# An antibody Fv against a phage gp6-like head-tail connector protein

The target is a phage gp6-like head-tail connector protein from Neisseriaceae, or possibly one domain of it.

Target sequence: MKFITVEELKLWARIDEDGEPDSFFEALIEAASAVVLDHIGKPEHIGWDLKKPATMPKQVKQAVCLAAAALYADRENGNPLTPAVRAILMPLRSLPYA

Starting Fv: VH: EVQLVQSGPELKKPGASVKVSCKASGYTFTAHVMNWVRQAPGQGLEWMGWIYANVAHPTYADDFKGRFVFSLDTSVSTAYLQISSLKAEDTAVYYCERLTYTSNWGQGTLVTVSS VL: DIQVTQSPSSLSASVGDRVTITCITSTDISKKLNWYQQKPGKVPKLLISGASTLQPGVPSRFSGSGSGTDFTLTISSLQPEDVATYYCLQDKSAPLTFGQGTKVEIK

Backbone model:
Amino acid sequence: MKFITVEELKLWARIDEDGEPDSFFEALIEAASAVVLDHIGKPEHIGWDLKKPATMPKQVKQAVCLAAAALYADRENGNPLTPAVRAILMPLRSLPYA
Amino acid sequence: EVQLVQSGPELKKPGASVKVSCKASGYTFTAHVMNWVRQAPGQGLEWMGWIYANVAHPTYADDFKGRFVFSLDTSVSTAYLQISSLKAEDTAVYYCERLTYTSNWGQGTLVTVSS
Amino acid sequence: DIQVTQSPSSLSASVGDRVTITCITSTDISKKLNWYQQKPGKVPKLLISGASTLQPGVPSRFSGSGSGTDFTLTISSLQPEDVATYYCLQDKSAPLTFGQGTKVEIK
Repeated sequence: MKFITVEELKLWARIDEDGEPDSFFEALIEAASAVVLDHIGKPEHIGWDLKKPATMPKQVKQAVCLAAAALYADRENGNPLTPAVRAILMPLRSLPYA
Repeated sequence: EVQLVQSGPELKKPGASVKVSCKASGYTFTAHVMNWVRQAPGQGLEWMGWIYANVAHPTYADDFKGRFVFSLDTSVSTAYLQISSLKAEDTAVYYCERLTYTSNWGQGTLVTVSS
Repeated sequence: DIQVTQSPSSLSASVGDRVTITCITSTDISKKLNWYQQKPGKVPKLLISGASTLQPGVPSRFSGSGSGTDFTLTISSLQPEDVATYYCLQDKSAPLTFGQGTKVEIK
């Protein structure tokens, strides 16, 4: 799943032509989106139906942009769950009871 | 020098499993995406999907969701393709390829599935 | 999913001939199309990225053009070492899609 486009990421992170194909950024966005969704836990508890894009909280796009930018900035050792990402997601997070 | 060295050819019976390895050298493994590409005998190239090595996140083309699993061992800079419940139609050469504008290909691994 | 139709499936030409291979996509992919060469028994090699960017070490007789949905690989003067199968690949969005290939032979 991708919660942002390559164009949105490039605009947000001010990425010009950098010698990587767009498919690299697509893979990076898919990974960042997966990490953000996993961190939220149960999107249905915040009214987010994954099959209905209009139900996605606006903060999710911001979090995915930041997470993907963190991965891009330090490709070798980058952590997508930065303090800023965690702070944005904290109100959206549902803790699993298992 | 970038090198992708794949494991050797495999001869399998239907229903078996196979694990193809792709050992990378000459670049930072965790900074890149690894493609997997299939080529059946006498046929064209078919994109199977990719794995982003930093977080080990795979993406599969629809025809490869299920029996095909991409994985990594970053301690030895190696990507893996596992195919379960092998079918005769899985007979092909399987390539790993580093997703860059310069494009680097493994030598291919022939998997033959026959009864 | 983005379909890619490559033509012709095969061709035979004389040394020195101009050769043209075409890929047409089902949707606008801007310039996100690559061309690969696969010589018999060898692994594929990237020739052209971004529709028209020639890779280092690729002879200047190879060129790519197009944007949107119509893309062309041209070999201006076919040489014996150009005997291969050529593939285009759209890399605008996953799933990535190869053309079915064009086998080029010398008469």

The site centres on an acidic loop, Glu17 to Pro21, and the helix that follows, where Phe24, Ala27, Leu28 and Ala31 lie among polar residues. Leu71 and the loop from Arg75 to Gly78 adjoin it.

Binder residues carry HC (heavy chain) or LC (light chain), and unprefixed residues are the target's. Numbering is sequential along each chain. All structures and binding outcomes here come from computation, not measurement.

## 1. HC Asn54Gln + HC Tyr101Phe

HC Asn54, in CDR-H2, hydrogen-bonds to the Arg75 backbone. HC Tyr101, in CDR-H3, lies along Gly19 to Pro21 and bonds to the Glu20 backbone. The variant is predicted to bind far more avidly than the starting design, and both swaps are kept.

The longer glutamine bonds to the backbone of Leu71 and Asp74. The phenylalanine gives up its predecessor's hydrogen bond but extends its contact to Asp18. Either swap could account for the gain.

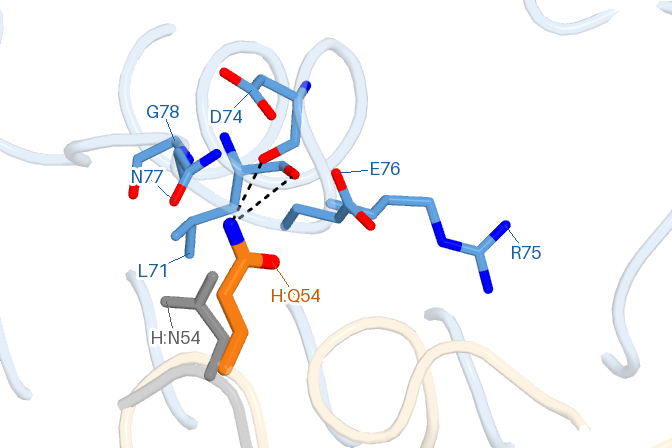
HC Asn54Gln beside Leu71 and Asp74 to Gly78, with the old side chain gray, the new one orange and target residues blue. Here and below, any dashes link polar atoms that lie close in one sampled model; the description keeps to bonds found in a majority of the models.

## 2. LC Lys32Val

LC Lys32, in CDR-L1, forms a salt bridge with Asp22. What the swap produces, by prediction, is much weaker binding than the best design so far, and lysine stays.

No reliable pose emerges. A short, neutral valine cannot pair with a carboxylate, so the lost salt bridge is a plausible cause.

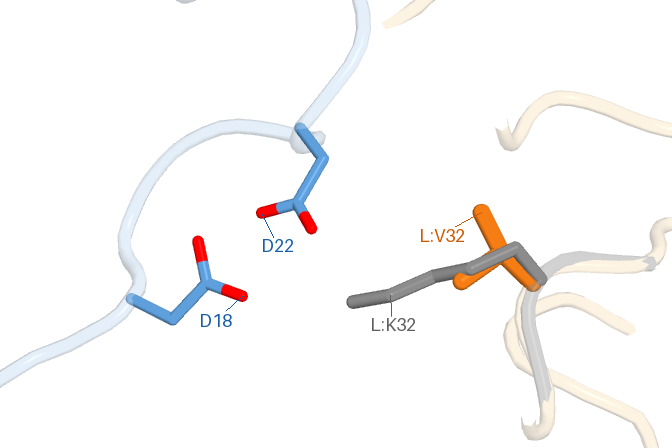
LC Lys32Val laid onto the earlier design's pose, with Asp18 and Asp22.

## 3. LC Ser93Thr

LC Ser93, in CDR-L3, only grazes Glu26. Against the best design so far, the threonine variant is computed to be about equivalent and is not adopted.

Threonine does hydrogen-bond to Glu26. Such a bond may add little when both partners could bond to water instead.

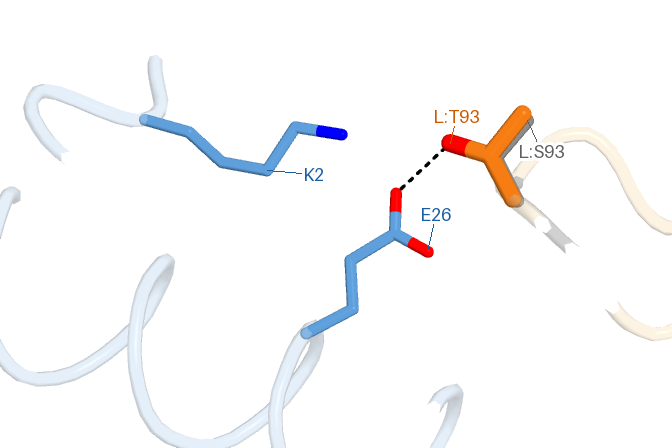
LC Ser93Thr with Lys2 and Glu26.

## 4. HC Thr100Val

HC Thr100, in CDR-H3, makes only glancing contact with Pro21. The valine variant is expected to bind far less avidly than the best design so far and is dropped.

Valine is just as marginal to the interface, though HC Tyr52 loses touch with Ala27. The contacts do not readily explain so large a penalty; perhaps the threonine hydroxyl helps shape the loop.

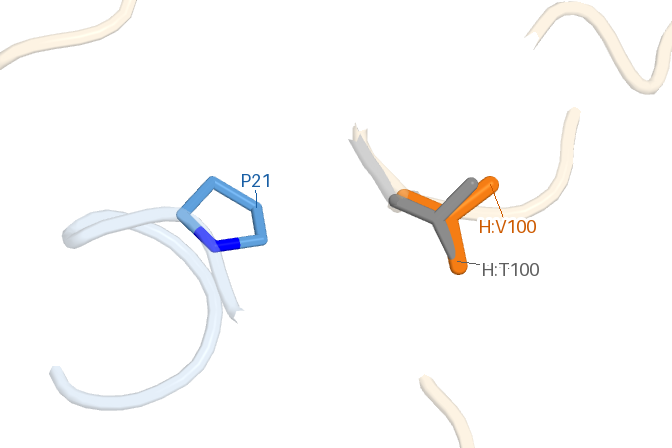
HC Thr100Val with Pro21.

## 5. LC Asp91His

LC Asp91, in CDR-L3, hydrogen-bonds to Ser23. Histidine here produces much weaker predicted binding, so aspartate remains.

The complex cannot be modelled with confidence. A compact carboxylate is a good acceptor for a serine hydroxyl, and the larger ring may not reproduce that geometry.

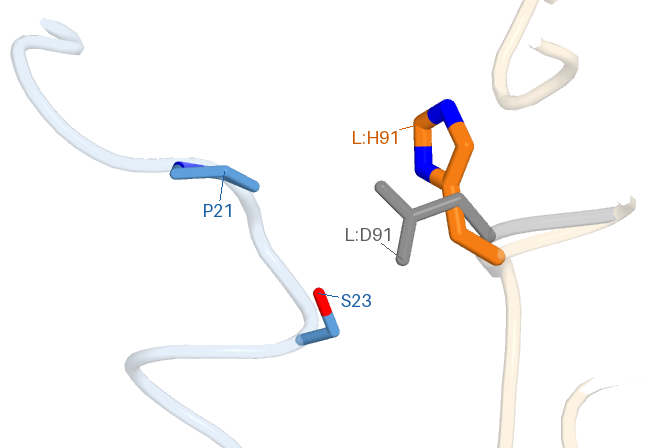
LC Asp91His laid onto the earlier design's pose, with Pro21 and Ser23.

## 6. LC Ala94Leu

LC Ala94, in CDR-L3, bonds to Glu26 through its backbone. Compared with the best design so far, the leucine variant is predicted to be far weaker and is set aside.

Leucine meets Glu30, and the bond to Glu26 disappears. Glu30 also loses its hydrogen bond to HC Trp50 and its packing against HC Thr59. The added bulk seems to intrude on a polar network.

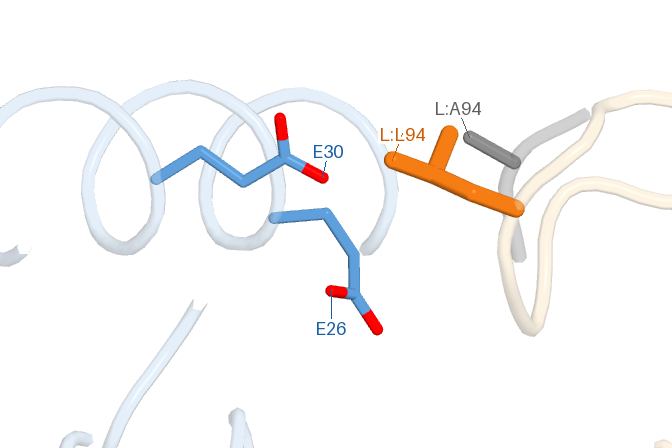
LC Ala94Leu with Glu26 and Glu30.

## 7. HC Tyr52Ala + LC Asp91Asn

HC Tyr52, in CDR-H2, covers Phe24, Ala27, Leu28 and Ala31, while LC Asp91 bonds to Ser23. This variant is predicted to bind far less avidly than the best design so far, and neither swap is kept.

There is no dependable pose. Alanine removes a ring from the helix's nonpolar face and asparagine removes a charge, but their costs cannot be separated.

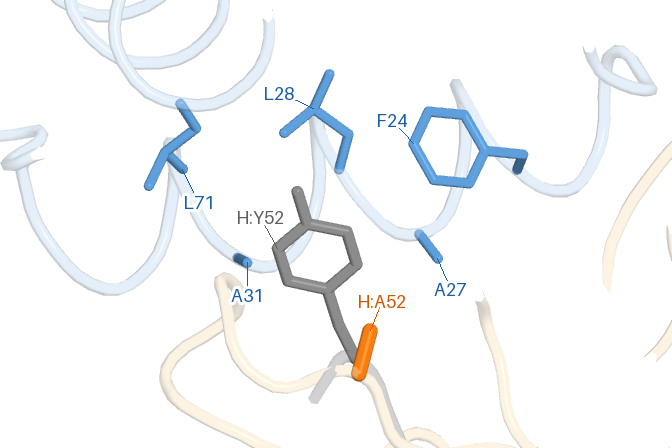
HC Tyr52Ala laid onto the earlier design's pose, with Phe24, Ala27, Leu28, Ala31 and Leu71.

## 8. HC Trp50Val

HC Trp50, in CDR-H2, spans Ser23, Glu26 and Ala27 and hydrogen-bonds to Glu30. The swap produces much weaker modelled binding and is discarded.

Valine reaches only Ala27, and HC Thr59 also loses its bond to Glu30. The indole probably matters both as a broad surface and as a hydrogen-bond donor.

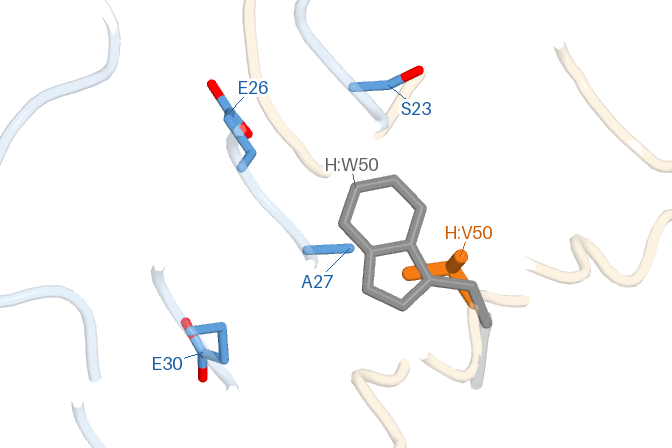
HC Trp50Val with Ser23, Glu26, Ala27 and Glu30.

## 9. LC Asp91Phe

LC Asp91, the partner of Ser23, now becomes phenylalanine. Against the best design so far, the prediction is far weaker binding, and aspartate stays.

The pose is again uncertain. Phenylalanine cannot replace the hydrogen bond and, like histidine, may be too large. Every variant tried here also lacks the negative charge, so size and charge both remain possible explanations.

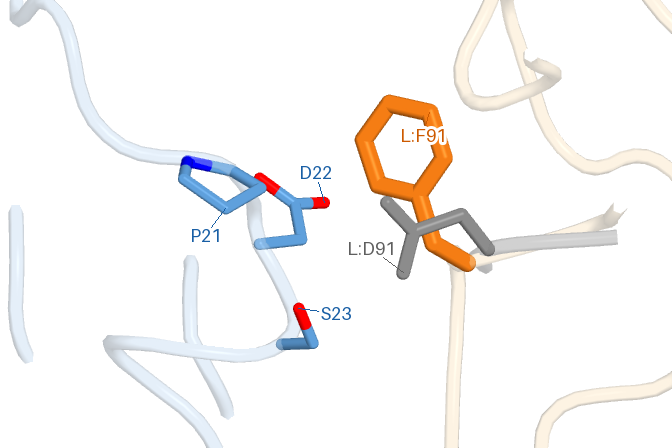
LC Asp91Phe with Pro21, Asp22 and Ser23.

## 10. HC Val33Thr + HC Phe101Arg

HC Val33, in CDR-H1, rests against Phe24 and Ala27, and HC Phe101 lines Asp18 to Pro21. The variant is expected to bind far less avidly than the best design so far and is not carried forward.

Threonine retains only Ala27. Arginine touches only Gly19 and forms no salt bridge, despite the acids nearby. Lost nonpolar contact at either position could be responsible.

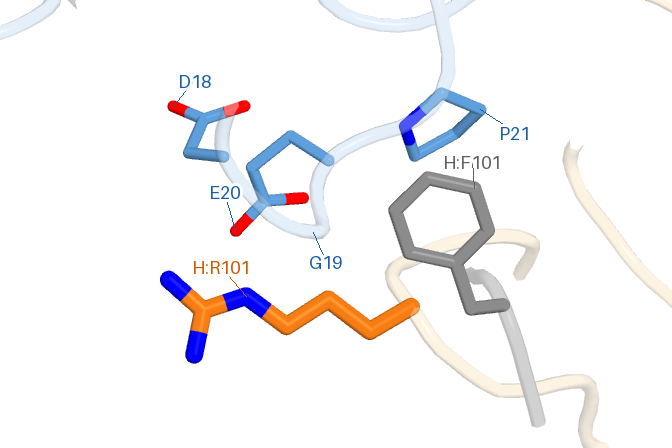
HC Phe101Arg with Asp18, Gly19, Glu20 and Pro21.

## 11. HC Gln54Ile

HC Gln54 bonds to the backbone of Leu71 and Asp74 and lies against Leu71 and Arg75. Isoleucine produces much weaker predicted binding, so glutamine is retained.

The new side chain touches Arg75 through Gly78 but makes no hydrogen bonds. This exposed stretch of backbone appears to need a polar partner, for which packing is a poor substitute.

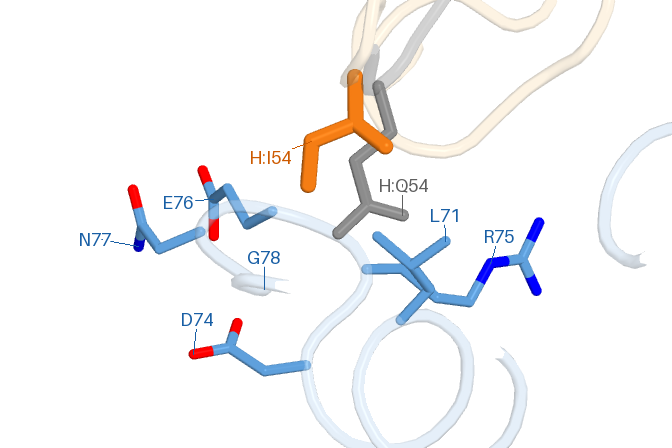
HC Gln54Ile with Leu71 and Asp74 to Gly78.

## 12. HC Val55Leu

HC Val55, in CDR-H2, hardly reaches Ala31 and Leu71. Against the best design so far, the leucine variant is computed to be stronger, and it takes over.

Leucine settles against both residues. Its extra length probably fills a nonpolar gap, outweighing the loss of the bond between HC Trp50 and Glu30 and of HC Gln54's packing against Leu71.

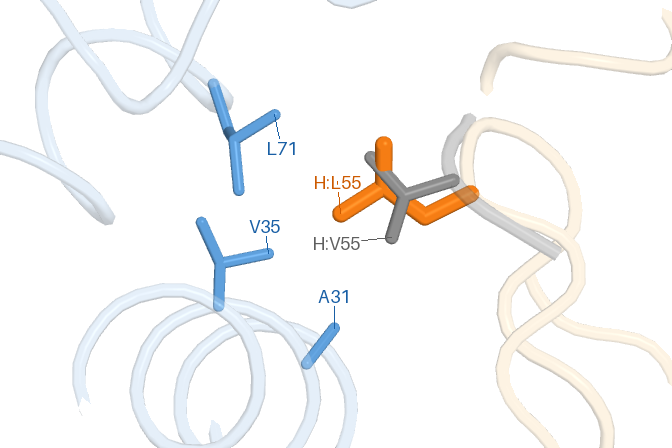
HC Val55Leu with Ala31, Val35 and Leu71.

## 13. HC Leu99Ile + LC Ser93Thr

HC Leu99, in CDR-H3, contacts Pro21 and Ser23, and LC Ser93 brushes Glu26. The variant is predicted to bind more avidly than the best design so far, and both swaps are kept.

Isoleucine adds contact with Phe24, and threonine again bonds to Glu26. Elsewhere, LC Lys32 gains a salt bridge with Glu17, and HC Gln54 shifts its bonding from Asp74 to the Glu76 backbone. The threonine's earlier neutrality hints that isoleucine matters more, but isoleucine is never tested alone.

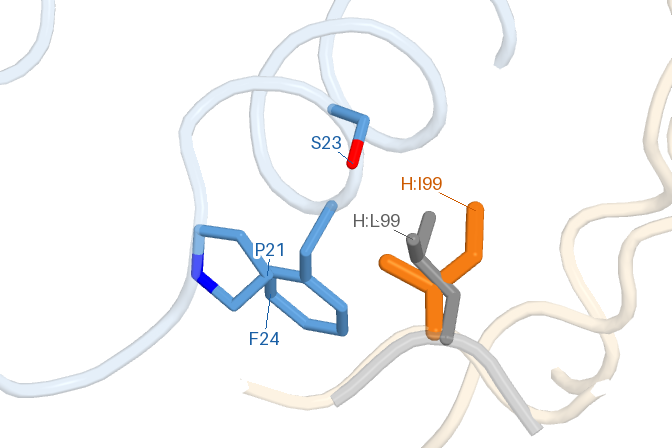
HC Leu99Ile with Pro21, Ser23 and Phe24.

## 14. HC Ile99Asp + HC Phe101Ile

HC Ile99 touches Pro21, Ser23 and Phe24, while HC Phe101 runs along Asp18 to Pro21. Together the swaps produce much weaker predicted binding, and both are dropped.

Aspartate makes no lasting contact, and the new isoleucine reaches only Glu20 and Pro21. Reduced coverage and a negative charge near the acidic loop may each contribute.

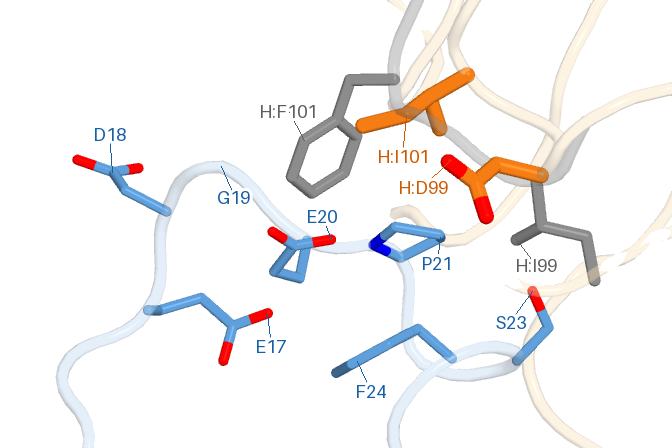
HC Ile99Asp + HC Phe101Ile with Glu17 to Pro21, Ser23 and Phe24.

## 15. HC Ile99Glu

HC Ile99, which meets Pro21, Ser23 and Phe24, is now replaced alone. Against the best design so far, the glutamate variant is predicted to be far weaker, and isoleucine stays.

Glutamate keeps Pro21 and even hydrogen-bonds to Ser23, but loses Phe24. A carboxylate is probably costly to bury here, which would also fit the aspartate result.

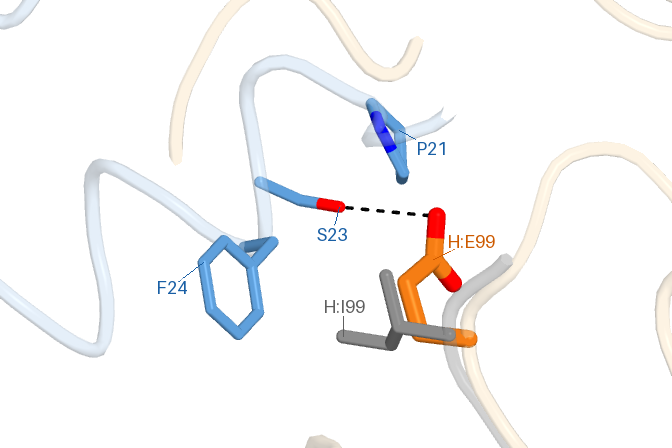
HC Ile99Glu with Pro21, Ser23 and Phe24.

## What the target asks of a binder

Design 13 is the best overall, carrying HC Asn54Gln + HC Val55Leu + HC Leu99Ile + HC Tyr101Phe + LC Ser93Thr. Its interface is modelled with confidence, and its predicted binding far exceeds that of the starting design.

Final Fv: VH: EVQLVQSGPELKKPGASVKVSCKASGYTFTAHVMNWVRQAPGQGLEWMGWIYAQLAHPTYADDFKGRFVFSLDTSVSTAYLQISSLKAEDTAVYYCERITFTSNWGQGTLVTVSS VL: DIQVTQSPSSLSASVGDRVTITCITSTDISKKLNWYQQKPGKVPKLLISGASTLQPGVPSRFSGSGSGTDFTLTISSLQPEDVATYYCLQDKTAPLTFGQGTKVEIK

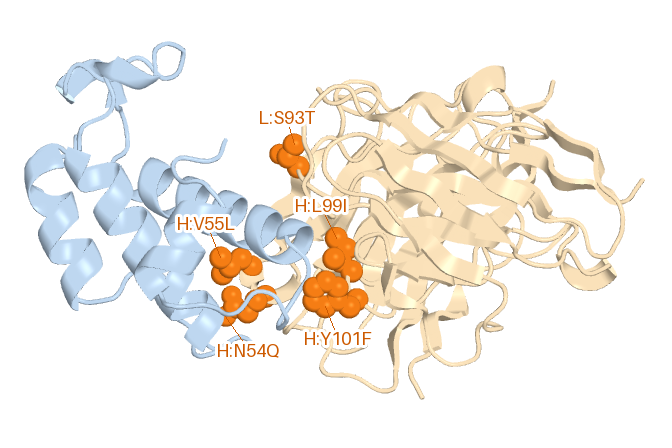
The final complex, with the target pale blue, the binder pale orange and side chains that differ from the start as orange spheres.

The predictions favor a broad aromatic at HC Trp50, leucine at HC 55 to reach Leu71, and a nonpolar HC Ile99 against Pro21 and Phe24. HC Val33, HC Tyr52 and HC Phe101 complete the cover of the helix and acidic loop, although the evidence for them comes only from paired swaps.

Around this core they favor specific polar partners: HC Gln54 for the backbone near Glu76, LC Lys32 for Asp22 and Glu17, and LC Asp91 for Ser23. A small LC Ala94 and the hydroxyl of HC Thr100 are also preferred, while serine and threonine both appear acceptable at LC 93.

They disfavor acids at HC 99, bulk at LC 91 and LC 94, shrinking the aromatics, and trading the polar partners for hydrocarbon side chains.